The target is a bacterial anti-sigma factor antagonist.

Target sequence: MTVSLRGTREVRDKYQIFRLTGLLDAFSEPTFCKVIEGYVEQGPKDVIISLAQIDFIDSSGLGALVKLVKKAKTEGGSLQIVTNARVTQTVKLVRLEKFFSLRSTLEAAIEYLEKA

Starting nanobody, numbered sequentially along the chain rather than by an antibody scheme: QVQLQESGGGLVQPGGSLRLSCAASGFTFSSSIFSWVRQAPGEGREWVSSIFPSPNFTWYADSVKGRFTIARDNVKNTLYLLMDSLKSDDTAVYYCAKYQASRGGPSGYYWGQGTQVTVSS

Predicted structure:
Amino acid sequence: MTVSLRGTREVRDKYQIFRLTGLLDAFSEPTFCKVIEGYVEQGPKDVIISLAQIDFIDSSGLGALVKLVKKAKTEGGSLQIVTNARVTQTVKLVRLEKFFSLRSTLEAAIEYLEKA
Amino acid sequence: QVQLQESGGGLVQPGGSLRLSCAASGFTFSSSIFSWVRQAPGEGREWVSSIFPSPNFTWYADSVKGRFTIARDNVKNTLYLLMDSLKSDDTAVYYCAKYQASRGGPSGYYWGQGTQVTVSS
């Protein structure tokens, strides 16, 4: 079985970081969303999802990100998204740039959360 | 193949209401992002509203917020735009649009043929 989306998890005191590679699409998003929601429920409520190495995202993948923003808020935290050029263009095309907290680098996302 | 067909346009007086429909086929409706976009005579296209795979997530242009409601029916594969408190400035051709991600080229939208809404006394 070929895995189209892979990721790592790093836990800090007050936030957690997920770094993803590959495809965030209708095939990968159900498992991705369920796994992340579980970690938000059990761990730090402020979350960074890095899409810096994501090759592709479709409408299902965008929907998963919307769900995770809402989940983090429900748990009392927030979701920061580290983007790349393709992801940024996609988000702007569907007019979600004000809904998501987009950061250009992982370091910027970390700095934002540590200054809050 | 992706097919989008708008209906429900017409002539209405200021302050009136209309419901636009967009019948969709040729793709998985329930996982799609949809938008309504309008074009007045001699002007460019203006984004009106979007709805995402989660039916409770919607987004509106400031010019229509509070007056228009986007909705979807995943059983009937139909997108709606409920328009209340219509003004002459709302006169336009209204297009239903489906977002399409592309791996090999630019992402974009599939468009319907449009339905005319005219707000005039």

All structures and effects on binding described here were predicted by computation, and none was measured.

The S107→P variant of the starting binder gained predicted affinity and became the current lead. Serine at this CDR3 position had only grazed T90 and L93 of the target, whereas proline rested against Q89 and L93 on the same helix. The binder's Y99 also picked up a contact with target S59. The compact, nonpolar ring probably suited the helix surface better than a hydroxyl did, and it may have stiffened the loop as well.

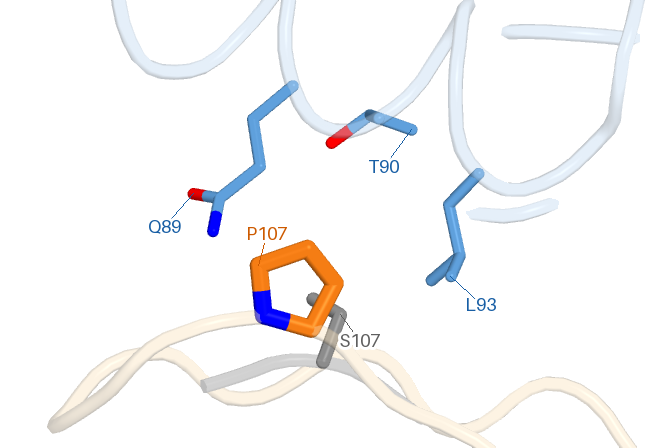
The S107→P substitution, with the old side chain in gray, the new one in orange, and target residues Q89, T90 and L93 in blue. Throughout, dashed lines are the polar contacts of just the one model drawn; the discussion ignores those that don't recur across predictions.

For the P107→W mutant, binding was expected to be far weaker than the current lead's. Tryptophan still lay against target Q89 and L93 and also reached R86, while binder R103 gained a contact with target L23. However, R103 lost its salt bridge to target D25, binder S102 lost its backbone hydrogen bond to R86, and binder Y99 came away from target S59. Accommodating the large indole seems to have disturbed the rest of CDR3, so proline stayed.

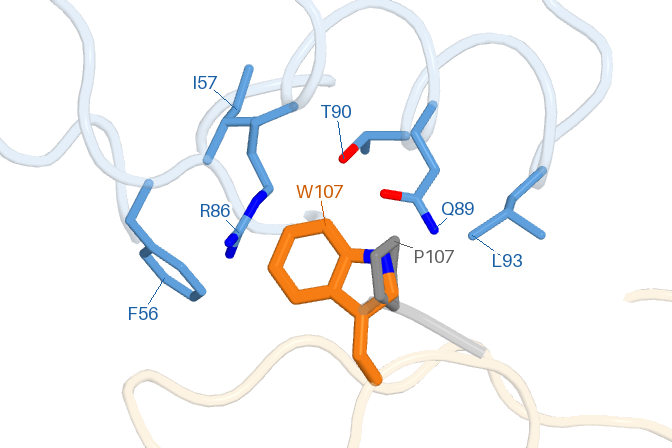
The P107→W substitution, shown with target residues including R86, Q89, T90 and L93.

In CDR1, I33→V was predicted to be detrimental to binding. In the current lead, isoleucine touched both S59 and V94 of the target, but valine kept only the contact with S59. Being one carbon smaller, it was apparently too short to span the gap between the two helices that carry those residues, and it was not retained.

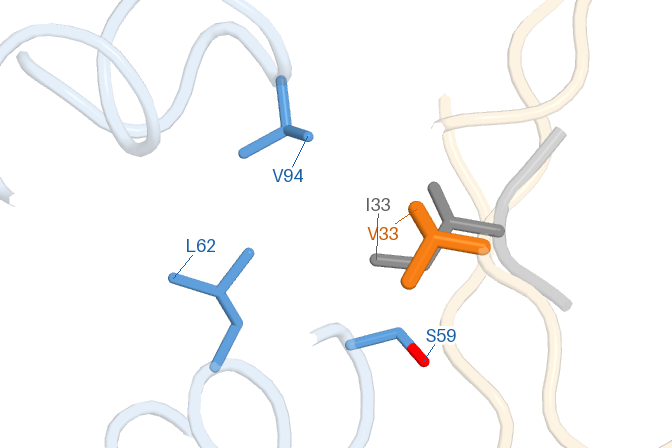
The I33→V substitution beside target S59, L62 and V94.

The I33→L mutant gained affinity in the prediction and took over as the current lead. Leucine contacted target S59 and V94 just as isoleucine had, and the backbone hydrogen bond from binder S31 to target S59 was lost, so the contacts alone did not explain the improvement. Together with the valine result, it suggested that the position needed enough length to reach V94, and that branching farther from the backbone might give an easier fit.

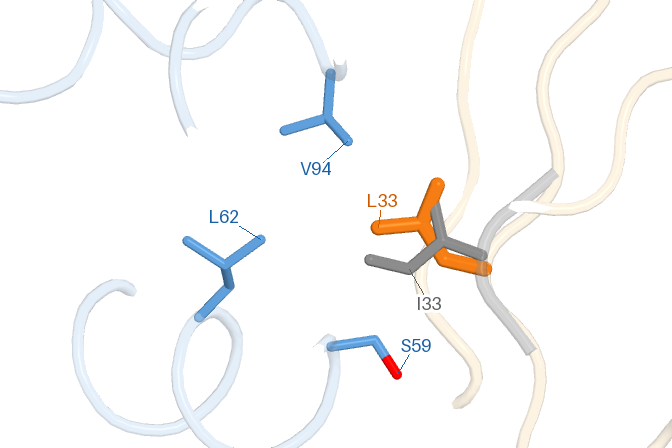
The I33→L substitution beside target S59, L62 and V94.

With Y99→N in CDR3, computed binding was much weaker than that of the current lead. The tyrosine had been wedged among target S59, T90, L93 and V94, and of these asparagine reached only V94. The binder's P107 also lost its hold on target L93. A short, polar amide was presumably a poor replacement for a broad ring on this largely nonpolar patch, and the substitution was dropped.

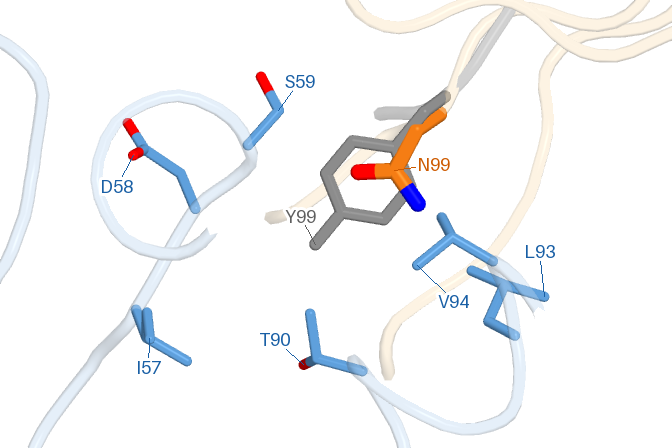
The Y99→N substitution among target residues including S59, T90, L93 and V94.

Applied to CDR2, S50→N was predicted to harm binding, leaving the current lead unchanged. Serine had made only glancing contact with target V94, while asparagine formed a hydrogen bond to that residue's backbone. Elsewhere, binder P55 gained a contact with target G63, and binder Y99 lost one with target T90. The new hydrogen bond may not have repaid the cost of fitting a larger polar group into the interface and stripping away its water.

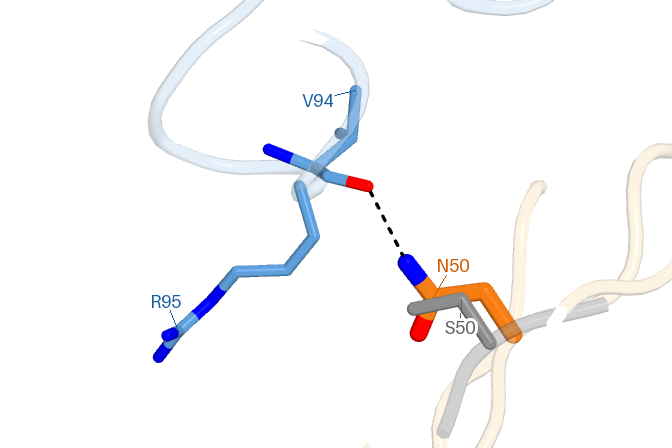
The S50→N substitution next to target V94 and R95.

The Y99→F variant showed a gain in modelled affinity and was carried forward as the current lead. Phenylalanine sat against the same target residues as tyrosine, namely S59, T90, L93 and V94, so no new contact accounted for the difference. A reasonable inference is that the ring did the useful work, which would fit the heavy predicted loss with asparagine, and that the hydroxyl was a liability in these mostly nonpolar surroundings.

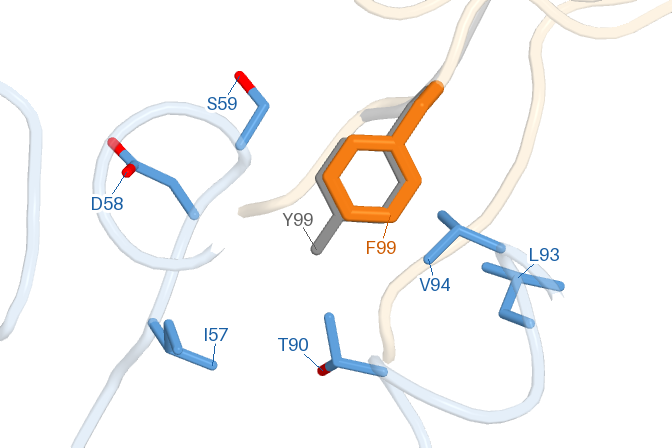
The Y99→F substitution among target residues including S59, T90, L93 and V94.

For the F52→L mutant in CDR2, binding was expected to be stronger than the current lead's, and this substitution was kept too. Phenylalanine had touched target L62, G63, V66 and L96, whereas leucine touched only G63 and V66. In exchange, binder S31 recovered its backbone hydrogen bond to target S59, and binder P53 settled against the same serine. The smaller hydrophobic side chain may have let CDR1 and CDR2 seat more comfortably on the helix, even though it covered less of the target itself.

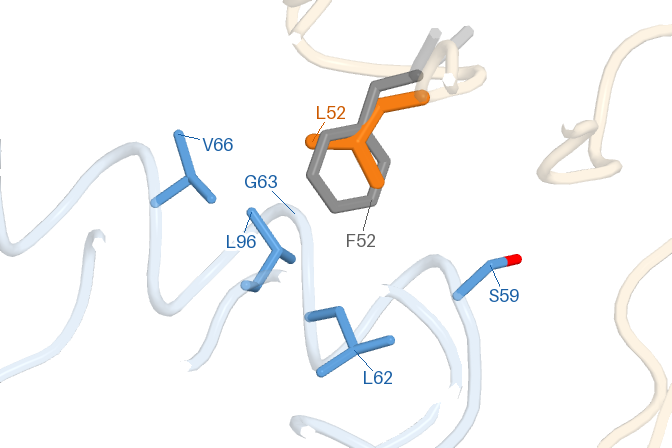
The F52→L substitution with target S59, L62, G63, V66 and L96.

Farther along CDR2, S54→L was predicted to be neutral for binding and was not adopted. Like the serine before it, leucine merely brushed target G63, and the contact between binder P53 and target S59 disappeared. This position appeared to lie at the edge of the interface, where extra hydrophobic bulk had little to bury itself against.

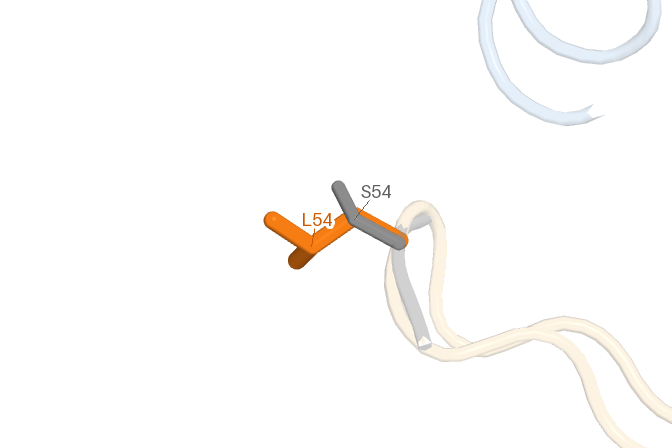
The S54→L substitution, with no target residue near enough to be drawn.

The R103→W variant kept about the same predicted affinity, so the current lead stood. In the starting design this CDR3 arginine had formed a salt bridge with target D25, but in the current lead it simply leaned on target F56. Tryptophan preserved that contact and added one with target L23. The additional nonpolar contact brought no clear benefit, perhaps because it was too peripheral to contribute much.

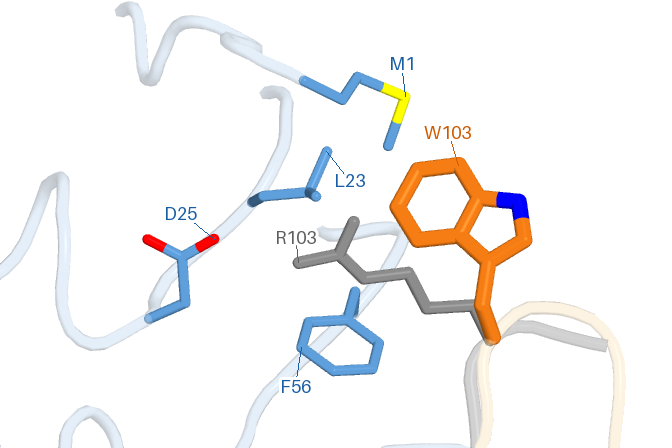
The R103→W substitution with target M1, L23, D25 and F56.

For R103→S, expected binding was on par with the current lead's, and arginine again remained. Serine still touched target F56, and the residue made a backbone hydrogen bond to target R86. Since a long cation, a large aromatic and a small polar residue all fared alike, the identity of this side chain probably mattered little.

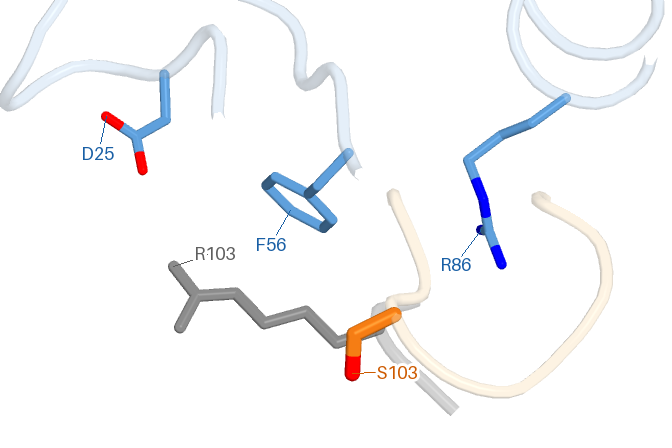
The R103→S substitution with target D25, F56 and R86.

The CDR2 substitution W59→L was computed to be unfavorable for binding and was set aside. The binder's tryptophan had lain along target V94, R95 and L96 and hydrogen-bonded to the backbone of V94 and R95. Leucine retained only the contact with L96. Binder F57 also came to touch target L96, while binder L52 lost contact with target G63. The indole likely suited this stretch by offering both a broad face and a hydrogen-bond donor, neither of which leucine has.

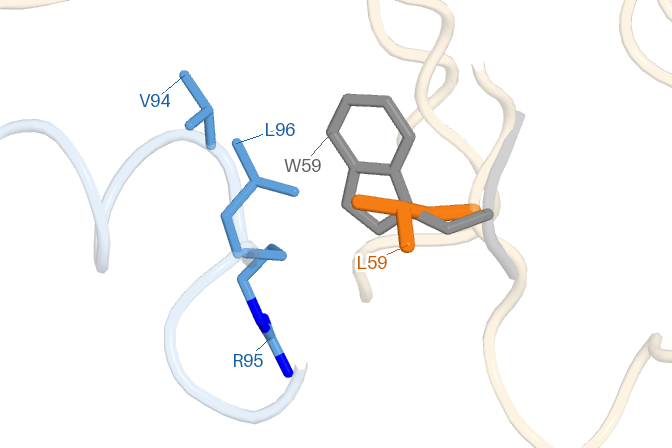
The W59→L substitution alongside target V94, R95 and L96.

The W59→M mutant lost predicted affinity relative to the current lead. Methionine likewise reached only target L96, giving up tryptophan's packing and hydrogen bonds at V94 and R95. Binder F57 again picked up L96, but binder L33 and L52 lost their contacts with target S59 and G63, respectively. A longer, more flexible chain thus did not replace the indole either, which suggested that hydrophobicity alone was insufficient here. Tryptophan was retained.

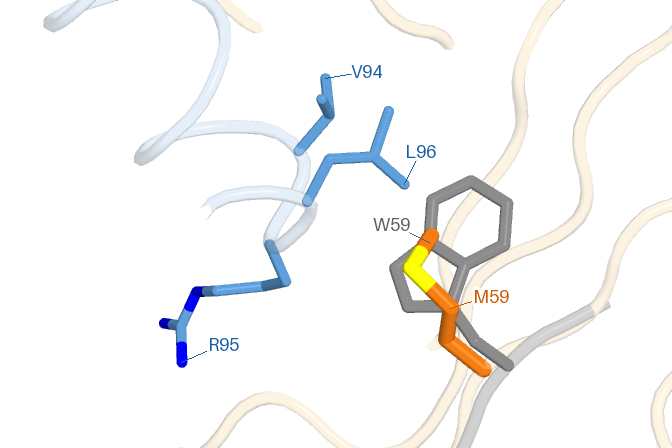
The W59→M substitution alongside target V94, R95 and L96.

With S50→Q, modelled binding fell far below that of the current lead. Where serine had scarcely met target V94, glutamine pressed against it and hydrogen-bonded to its backbone. At the same time, binder W59 lost both its packing and its hydrogen bond with V94, and binder L52 parted from target G63. Glutamine seemed to compete with the tryptophan for the same piece of the target, making its own contacts at the expense of more valuable ones.

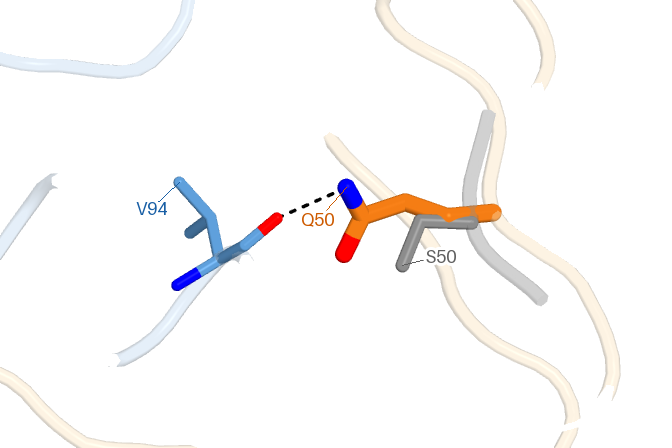
The S50→Q substitution next to target V94.

At the same position, S50→F was predicted to be strongly detrimental, and serine stayed. Phenylalanine traded serine's faint contact with target V94 for packing against R95 and L96, and binder F57 gained a contact with L96 as well. Once more, binder W59 lost its hydrogen bond and packing with V94, and binder L52 left target G63. Asparagine, glutamine and phenylalanine all lowered predicted binding despite their different chemistry, which pointed to lack of room as the likely common cause.

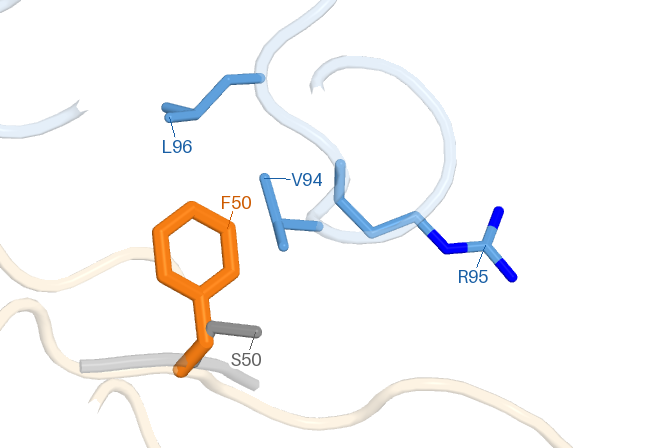
The S50→F substitution next to target V94, R95 and L96.

The S31→D variant in CDR1 held roughly the same computed affinity as the current lead and did not replace it. Aspartate made the same backbone hydrogen bond to target S59 that serine had made. An interaction through the main chain can survive a change of side chain, and the added negative charge apparently found no partner on the target.

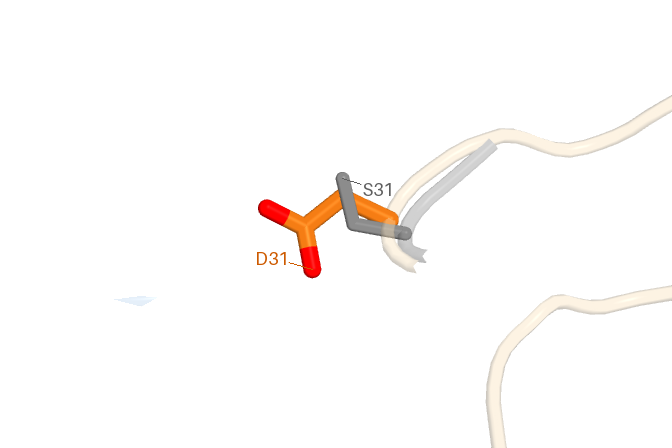
The S31→D substitution, with no target residue near enough to be drawn.

The best design overall was the one reached with F52→L, which also carried S107→P, I33→L and Y99→F. It was predicted to bind far better than the starting nanobody, and its interface was modelled with confidence.

Final sequence: QVQLQESGGGLVQPGGSLRLSCAASGFTFSSSLFSWVRQAPGEGREWVSSILPSPNFTWYADSVKGRFTIARDNVKNTLYLLMDSLKSDDTAVYYCAKFQASRGGPPGYYWGQGTQVTVSS

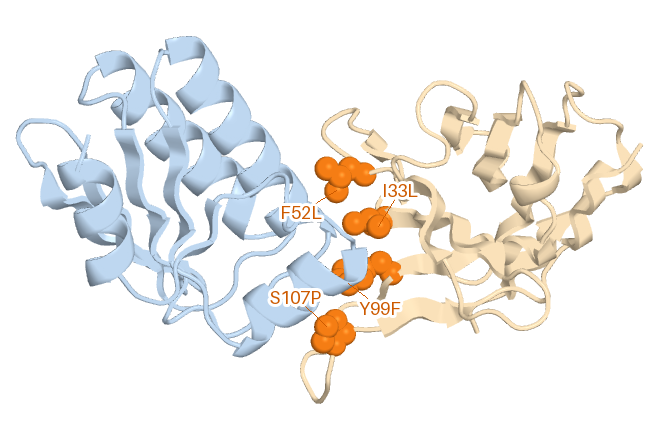
The whole final complex, with the target in pale blue, the binder in pale orange, and the side chains that differ from the start as orange spheres.

Taken together, the predictions favored a binder that covered two neighboring parts of the target, the helix running from S59 through V66 and the stretch from Q89 to L96, with nonpolar side chains of well-matched size. Binder positions 33 and 99 bridged the two, and did best with leucine and phenylalanine, respectively. Proline was preferred at binder position 107, against target Q89, T90 and L93, and leucine was preferred over phenylalanine at 52, against target G63 and V66. At binder position 59 the predictions favored tryptophan, which both covered target V94 to L96 and hydrogen-bonded to the backbone there.

Other binder residues completed the final interface, although their preferences were not tested. W47 lay against target R95, P55 and F57 against the helix around target V66, A101 against target F56 and D58, and Y109 against target L93, while S102 and G105 made backbone hydrogen bonds to target R86. The substitutions tried at binder positions 31, 54 and 103 made little predicted difference.

The predictions argued against shortening binder residue 33 to valine, giving up the aromatic rings at 59 or 99, placing a bulky tryptophan at 107, or enlarging the serine at 50. At 50 and 107, those larger side chains made new contacts of their own while other binder residues lost theirs, so added bulk is best avoided where it would unsettle the packing around binder W59 and F99.